# Designing a minibinder for a DHHA1 domain-containing protein

The target is a DHHA1 domain-containing protein from Mesangiospermae.

Target sequence: MQKAVKVATEMADTAIADGKAFCISPIDVGLDPAAAREAVVKVMEKKGLPIMVFSKDAVTNKAVVYAGVPVNGDTSKGLEVSEWLTAALGPIKGRCGKGKGGLAQGQGTHATHMKEAMDIATEFASMKLR

Starting binder: SNQENLSPEERERLEAIKEDIEFAIEVLSEEYGNLRLWRELMREFRRLLGEAGSVEEARRIAQEFLRDGEKRLAEEAEEERRQNQ

Backbone model:
């Protein structure tokens, strides 16, 4: 869990340095949604920007995806967490949970397509946050 | 109970863990098409989580339960296939 928070924080720092208003990060927490949520929450607390994390298990070909959009609105205007996550889940045949408090969980069964899912997440957030 | 000494913050974290795992169990059970086992898994998880005395214990219960629950769903699905052949 702390390693995943460190990785996600570094990815958020890179995104900010690149002039992006959101972060997309792979992490390594297997299929543990609570660990994925912690990474999202910690990065939002530290950096204040929308973030989506992806963790896969190659053996089962499944993925957990967790997204967060800060409620303050300064850097997240126009981006809704459930819409963002639903868009990203398409390539991995994912199911989106009910969003709550700017946070949402997804579970996918075609993790080999995770790169495409991450690309769609990037494209969606870029379009909404222009 | 074991949870009487948890702070409001710790109770909120426990509830978040509960919600995360309940969604994961729902998705797994839909994948296998097994509503009976889904109800049993949900009831068992809620009972086990209700006995957790710390957030760290709740996290351990959740991780073990997801692993064990998926295994039970897969085993029951495989047994059904053998019986239908």
């Amino acid at each position: 869990m702390q390693k995943a928070v460190k990785v996600a924080t570094e990815m958020a720092d890179t995104a900010i340095a690149d002039g992006k208003a959101f972060c997309i990060s792979p992490i390594d927490v297997g299929l543990d949604p609570a660990a994925a949520r912690e990474a999202v929450v910690k990065v939002m607390e530290k950096k204040g920007l929308p973030i989506m994390v992806f963790s896969k298990d190659a053996v089962t070909n499944k993925a957990v995806v967790y997204a967060g959009v800060p409620v303050n609105g300064d850097t997240s205007k126009g981006l809704e967490v459930s819409e963002w996550l639903t868009a990203a889940l398409g390539p991995i045949k994912g199911r989106c949970g009910k969003g709550k408090g700017g946070l949402a969980q997804g579970q996918g069964t075609h993790a080999t397509h995770m790169k495409e899912a991450m690309d769609i997440a990037t494209e969606f957030a870029s379009m909404k946050l222009r | 109970s074991n949870q009487e000494n948890l702070s409001p913050e710790e109770r909120e974290r426990l509830e978040a863990i509960k919600e995360d795992i309940e969604f994961a169990i729902e998705v797994l059970s839909e994948e296998y098409g097994n509503l009976r086992l889904w109800r049993e898994l949900m009831r068992e998880f809620r009972r086990l989580l209700g006995e957790a005395g710390s957030v760290e214990e709740a996290r351990r219960i959740a991780q073990e339960f997801l692993r064990d629950g998926e295994k039970r769903l897969a085993e029951e699905a495989e047994e059904e296939r053998r019986q239908n052949q």

Every structure and binding outcome here is a computer prediction, and none has been measured in an experiment.

## Trial 1: F23->Y + E30->D + E31->R + L66->Y

Once we make F23->Y + E30->D + E31->R + L66->Y, the binder is predicted to grip far more loosely than the parent sequence, our best design so far, which here is the starting binder.

No reliable complex emerges, so let's look at what we disturbed. On binder helix 1, F23 lies across the target's R95–G97 loop and Q105–Q107 strand, while E30 and E31 form salt bridges with target R95 and K62. L66, on helix 3, only grazes the target. Putting arginine opposite a lysine could hurt, but we can't separate the four substitutions.

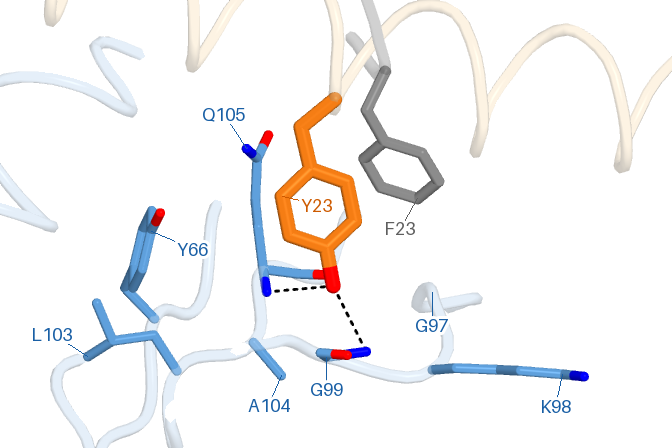
F23->Y near target Y66, G97 and Q105, with the old side chain gray, the new one orange and target residues blue. Only one of the repeated predictions is pictured each time, with dashes for its possible hydrogen bonds; the text counts only contacts that most of the models share.

## Trial 2: D20->W + E30->Q + L66->S + E70->D

With D20->W + E30->Q + L66->S + E70->D, predicted binding drops sharply.

Again the model can't place the binder with confidence. In the parent sequence, D20 on helix 1 pairs with target R37 and hydrogen-bonds to target Y66 and Q105. A bulky, uncharged tryptophan seems ill suited to that polar spot, although the other substitutions may contribute.

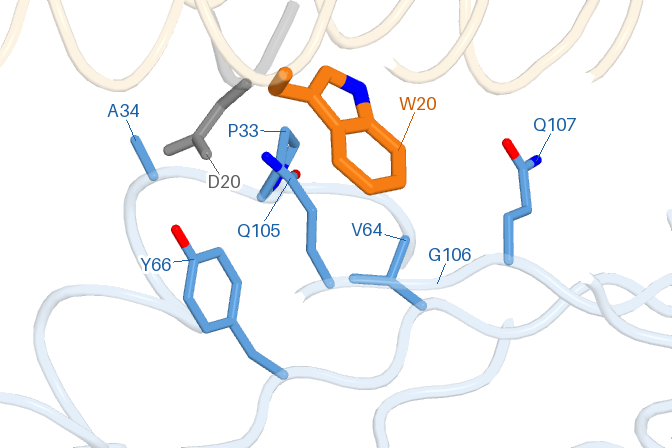
D20->W among target P33, Y66 and Q105.

## Trial 3: E70->L

The modeled complex suggests that E70->L tightens binding, and we carry it forward.

This helix 3 glutamate had a salt bridge with target K62, and the leucine makes no lasting target contact. Elsewhere, binder R13 finds target E38 and binder I17 meets target R37, while some packing on target P33 and R37 is lost. The contacts don't clearly explain the gain, but the salt bridge appears dispensable.

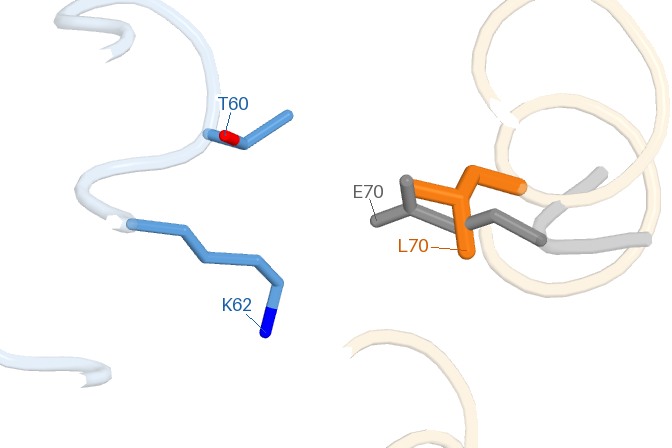
E70->L beside target T60 and K62.

## Trial 4: D20->H + F23->I + E31->M + L66->F

As for D20->H + F23->I + E31->M + L66->F, we expect much weaker binding.

The binder shifts. Its H20 contacts target P33 and Q107, giving up the aspartate's links to R37 and Y66. Binder M31 trades the salt bridge with target K62 for packing on T109. The binder's I23 still covers the phenylalanine's patch, while its F66 loses touch with the target. The lost charge pairs are plausible culprits.

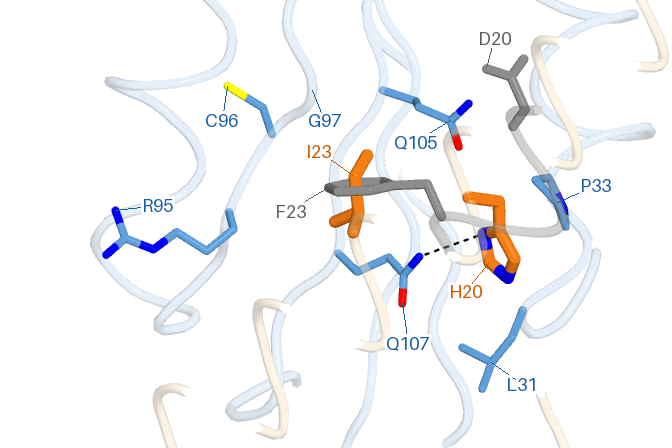
D20->H + F23->I with target P33, R95, Q105 and Q107.

## Trial 5: D20->V + A24->L

After D20->V + A24->L, the computed grip is far looser than that of the parent sequence.

Binder V20 packs on target P33 and V64, but valine can't reproduce the aspartate's polar network. One turn along helix 1, A24 sat against target P33 and Q107; the larger leucine meets L31 and K62 as the binder moves. Perhaps there is little room for it.

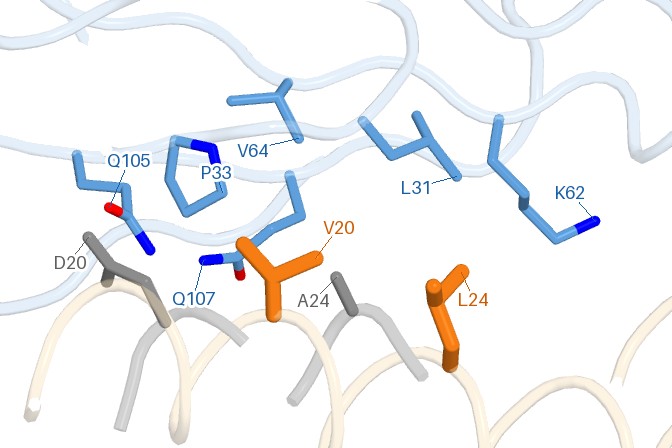
D20->V + A24->L near target L31, P33 and K62, with the old binder overlaid on the new pose.

## Trial 6: I21->W + R59->Y

What happens with I21->W + R59->Y is that predicted binding falls a long way.

On helix 1, tryptophan expands a light touch on target P33 into packing on D32 and P33. On helix 3, tyrosine keeps the arginine's contacts with target M1 and A34 but loses its salt bridge to D32. So we may be crowding an acidic residue while removing its partner.

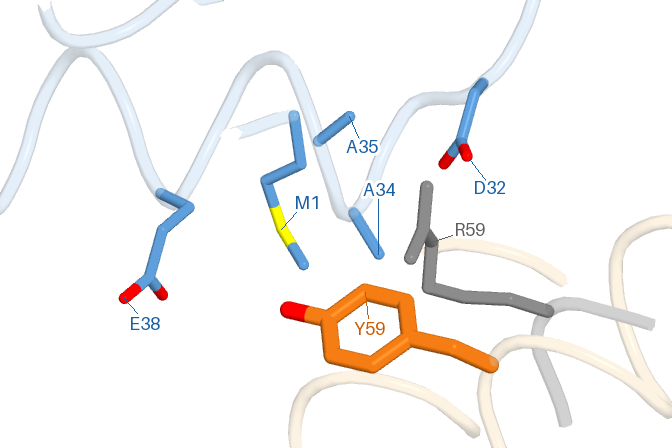
R59->Y beside target M1, D32 and A34.

## Trial 7: R59->F

The model suggests that R59->F loosens binding.

Like tyrosine, phenylalanine packs on target M1 and A34 without pairing with D32. Binder D20 also loses its salt bridge to target R37. In this background, the ring apparently doesn't make up for the lost charge pairs.

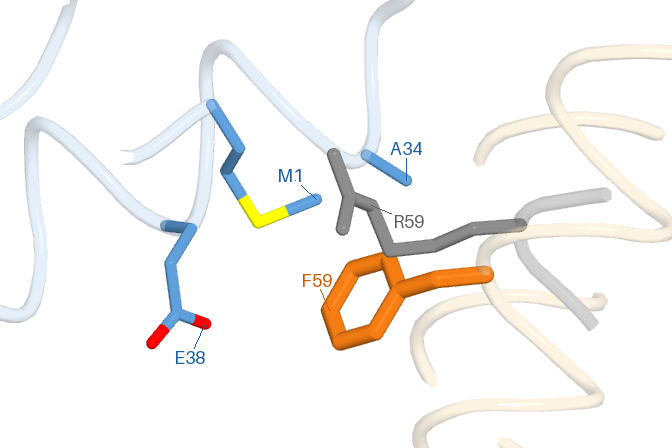
R59->F near target M1, A34 and E38, with the old binder overlaid on the new pose.

## Trial 8: L28->Y + R59->F + K71->R + E76->A

For L28->Y + R59->F + K71->R + E76->A, the prediction is tighter binding, and all four enter the parent sequence.

Binder Y28, on helix 1, keeps the leucine's packing on target K62 and Q107. It gives up L31 and a backbone hydrogen bond to K62, but gains a hydrogen bond to Q107. Binder F59 now reaches target E38 too, while positions 71 and 76 on helix 3 make no persistent contact. Since R59->F alone was unfavorable, its companions presumably matter.

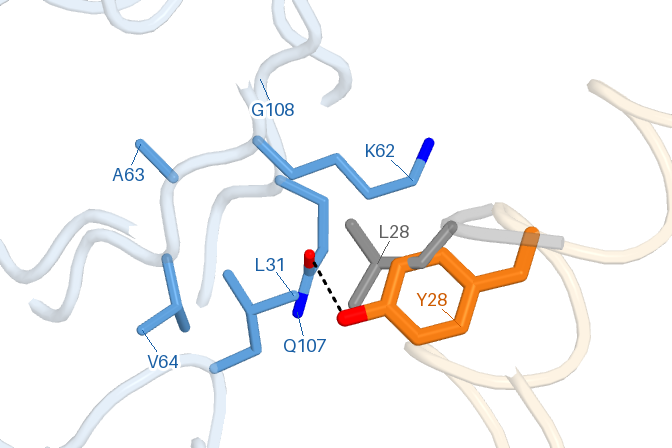
L28->Y with target L31, K62 and Q107.

## Trial 9: A16->L + F23->I + E26->R + Q63->R

Once A16->L + F23->I + E26->R + Q63->R is in place, the binder is expected to hold on far more loosely.

On helix 1, L16 adds contacts with target A34 and Q105, and I23 keeps the phenylalanine's partners. But position 26, previously clear of the target, now brings a positive charge up to target R95. On helix 3, R63 loses the glutamine's faint contact with target D32. The binder shifts and its E19 parts from target K100, so repulsion and added bulk are both suspects.

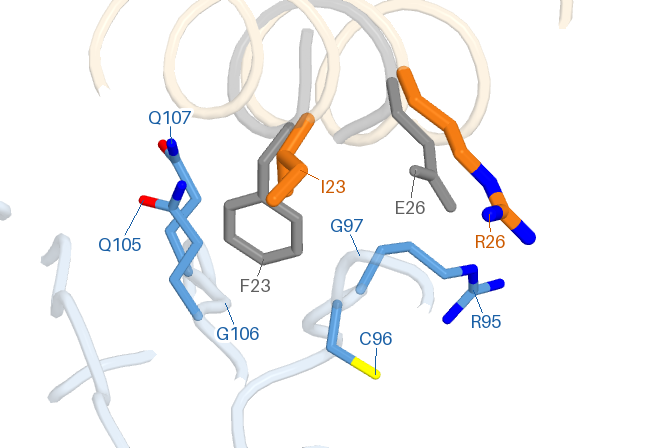
F23->I + E26->R near target R95, G97 and Q107, with the old binder overlaid on the new pose.

## Trial 10: Y28->L

With Y28->L, predicted binding goes down.

This reversal isolates one substitution from trial 8. Leucine still packs on target K62, but both the packing and the hydrogen bond with Q107 disappear. We can infer that tyrosine helps here, probably by spanning those two strand residues.

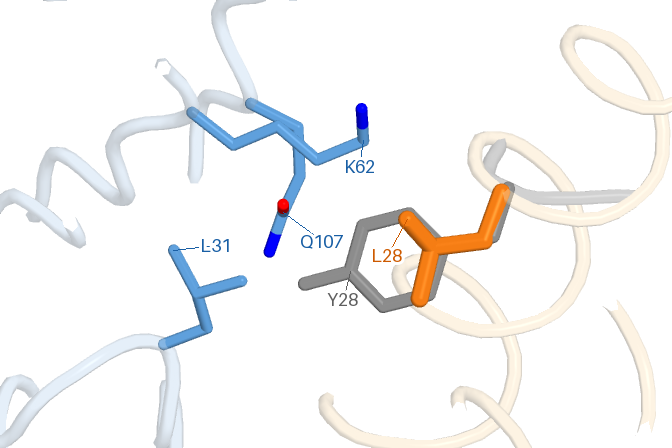
Y28->L beside target L31, K62 and Q107.

## Trial 11: I21->Y + Q63->N

The modeled complex suggests that I21->Y + Q63->N greatly weakens binding.

Both new side chains hydrogen-bond to target D32, and the tyrosine extends the isoleucine's packing from target P33 to A34. Only binder I17's contact with A34 is lost, which hardly explains the drop. Still, this is another large ring at binder position 21 in a design that fares badly.

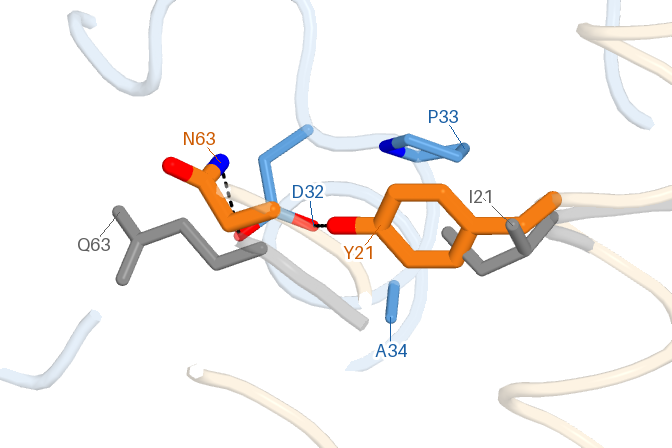
I21->Y + Q63->N with target D32, P33 and A34.

## Trial 12: I21->T + A24->S + Y28->F + E31->Q

Turning to I21->T + A24->S + Y28->F + E31->Q, we get a much weaker predicted hold.

All four sit on helix 1. Threonine lets go of target P33, and phenylalanine lacks the hydroxyl to hydrogen-bond with target Q107. Glutamine reduces the salt bridge with target K62 to a hydrogen bond. Serine does bond to target Q105 and Q107, but new polar contacts must pay for displacing water, and may not offset these losses.

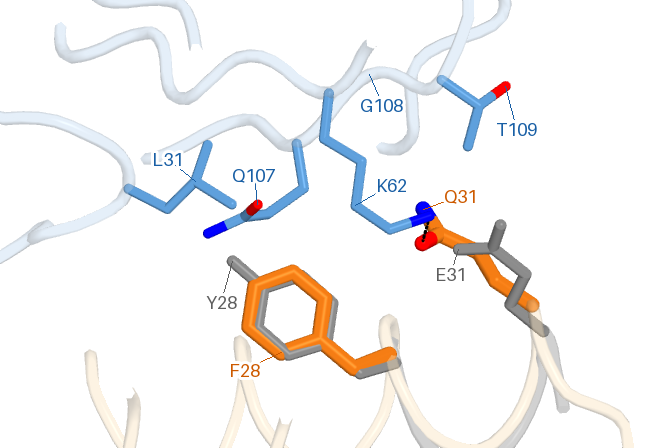
Y28->F + E31->Q near target K62, Q107 and T109.

## Trial 13: E30->Q

With E30->Q, the binder is predicted to grip about as tightly as the parent sequence, which we keep.

The salt bridge with target R95 becomes a hydrogen bond. A neutral polar partner seems sufficient here, so this substitution alone is unlikely to explain trial 2.

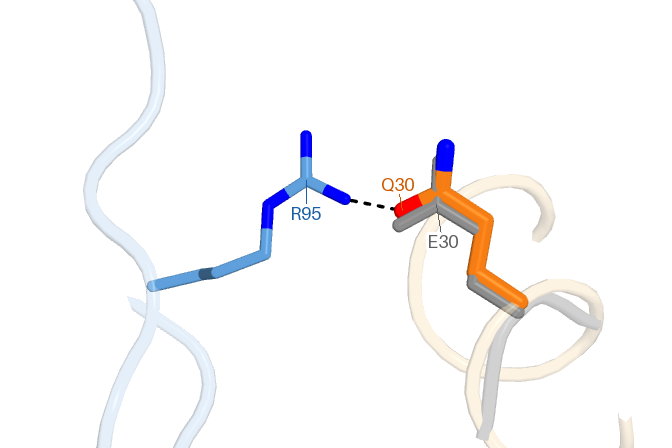
E30->Q beside target R95.

## Trial 14: F23->R + A24->I

What happens with F23->R + A24->I is that computed binding plunges.

There is no dependable complex to inspect. We have replaced a flat ring near target R95 with a positive charge, and put a branched side chain where alanine just brushed target P33, Q105 and Q107. Either could unseat helix 1.

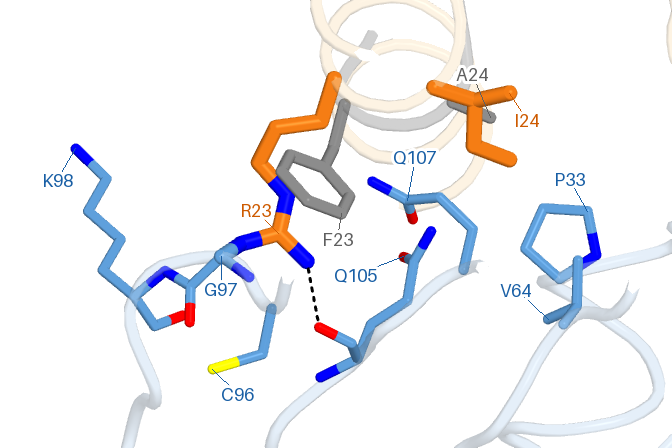
F23->R + A24->I among target P33, G97, Q105 and Q107.

## Trial 15: F59->Q

The model suggests that F59->Q loosens the binder's hold.

Glutamine keeps contact with target M1 but loses A34 and E38. With no arginine here to pair with target D32, the ring's broader packing appears to be worth having.

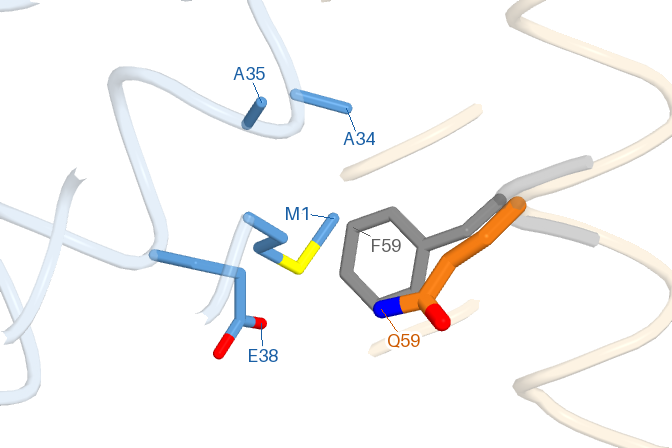
F59->Q near target M1, A34 and E38.

## Trial 16: E30->K + F59->W

As for E30->K + F59->W, the prediction is weaker binding.

Lysine can't form the salt bridge with target R95 and scarcely contacts it, and the neighboring binder E31 loses target K62. Tryptophan packs on target M1 and E38, exchanging A34 for A35. Charge reversal is a reasonable suspect, though the larger ring may share the cost.

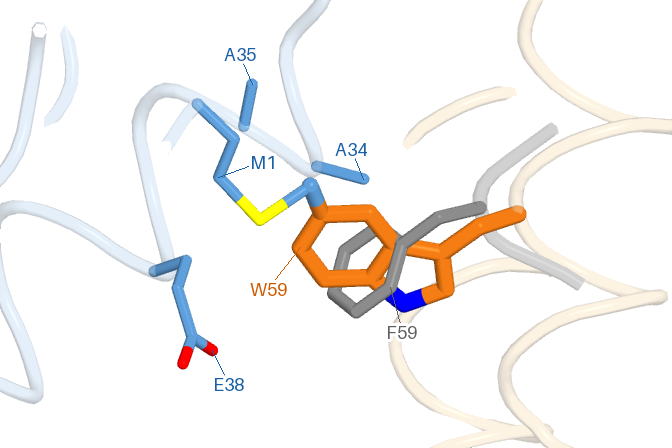
F59->W with target M1, A34, A35 and E38.

## Trial 17: I17->D + A24->S + E26->R + Q63->E

Once we make I17->D + A24->S + E26->R + Q63->E, the expected grip is far looser.

On helix 1, D17 still touches target A34 and adds a salt bridge with R37. Binder S24 again bonds to target Q105 and Q107, and binder R26 makes no stable contact. However, binder E63 puts a negative charge beside target D32, binder R13 approaches target R37, and binder E19 loses target K100. These electrostatic costs may outweigh the new bonds.

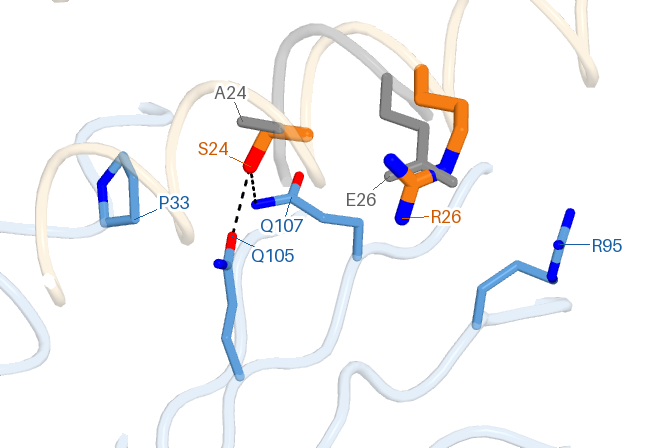
A24->S + E26->R near target R95, Q105 and Q107.

## Trial 18: L14->V + Q63->R

With L14->V + Q63->R, predicted binding goes up, and both join the parent sequence.

Position 14 on helix 1 has no regular target contact before or after. Binder R63 packs on target D32, which glutamine only skimmed. A positive charge should suit that acidic neighbor, although no salt bridge appears and neither substitution is tested alone. Recall that R63 made no such contact in trial 9's shifted complex.

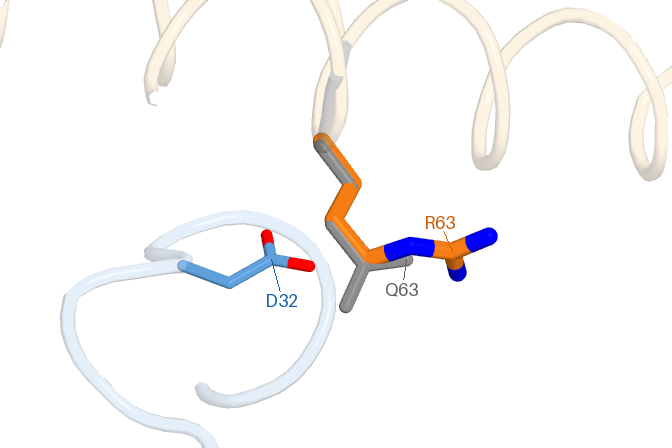
Q63->R beside target D32.

## Trial 19: A16->W + I17->M + F23->T + V27->T

The modeled complex suggests that A16->W + I17->M + F23->T + V27->T greatly loosens binding.

Along helix 1, tryptophan spreads from target R37 to Y66, K100 and their neighbors, while methionine loses target A34. Binder T27 keeps the valine's partners, target R95 and Q107, but T23 covers much less than phenylalanine did. Salt bridges to target E38 and K100 also vanish. The big new ring apparently can't compensate.

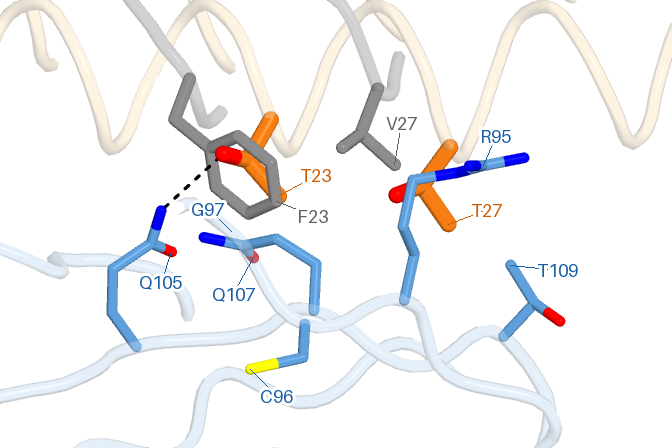
F23->T + V27->T with target R95, G97, Q105 and Q107.

## What the predictions favor

Our best design comes from trial 18, with a confidently modeled interface and far stronger predicted binding than the start. It carries L14->V + L28->Y + R59->F + Q63->R + E70->L + K71->R + E76->A.

Final binder: SNQENLSPEERERVEAIKEDIEFAIEVYSEEYGNLRLWRELMREFRRLLGEAGSVEEAFRIAREFLRDGLRRLAEAAEEERRQNQ

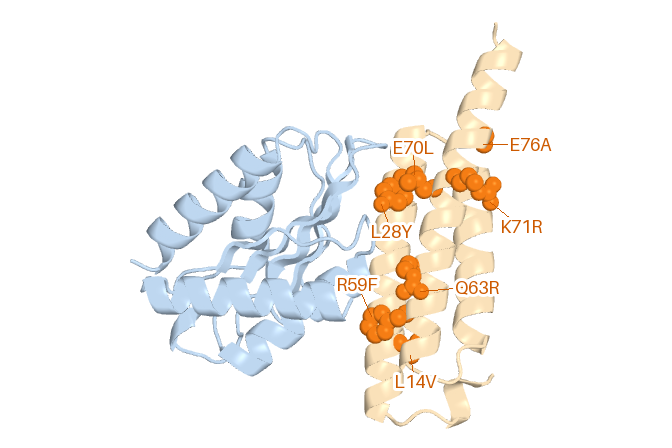
The final complex, with the target pale blue, the binder pale orange and side chains that differ from the start shown as orange spheres.

So what does this target want? The predictions favor a binder whose helix 1 carries most of the interface. D20 supplies a small acid for target R37, Y66 and Q105, and F23 lays a ring over target R95–G97, Q105 and Q107. Every design that changes either fares far worse, though always with other substitutions present. Binder Y28 packs across target K62 and Q107 and adds a hydrogen bond, with A16, I17, I21 and V27 providing compact nonpolar packing.

Around that core, the predictions favor complementary charges: binder E19 for target K100, E26 and E30 for target R95, E31 for target K62, and R13 for target E38. Glutamine also serves at position 30. On helix 3, the favored design sets F59 against target M1, A34 and E38, R63 against target D32, and L70 against target K62.

The predictions argue against like charges near target R95, K62 or D32, and against extra bulk at binder positions 16, 21 and 24, although that evidence comes from combined substitutions. Above all, avoid trading the established packing and charge pairs for new contacts, since several designs gain hydrogen bonds and are still predicted to bind far more weakly.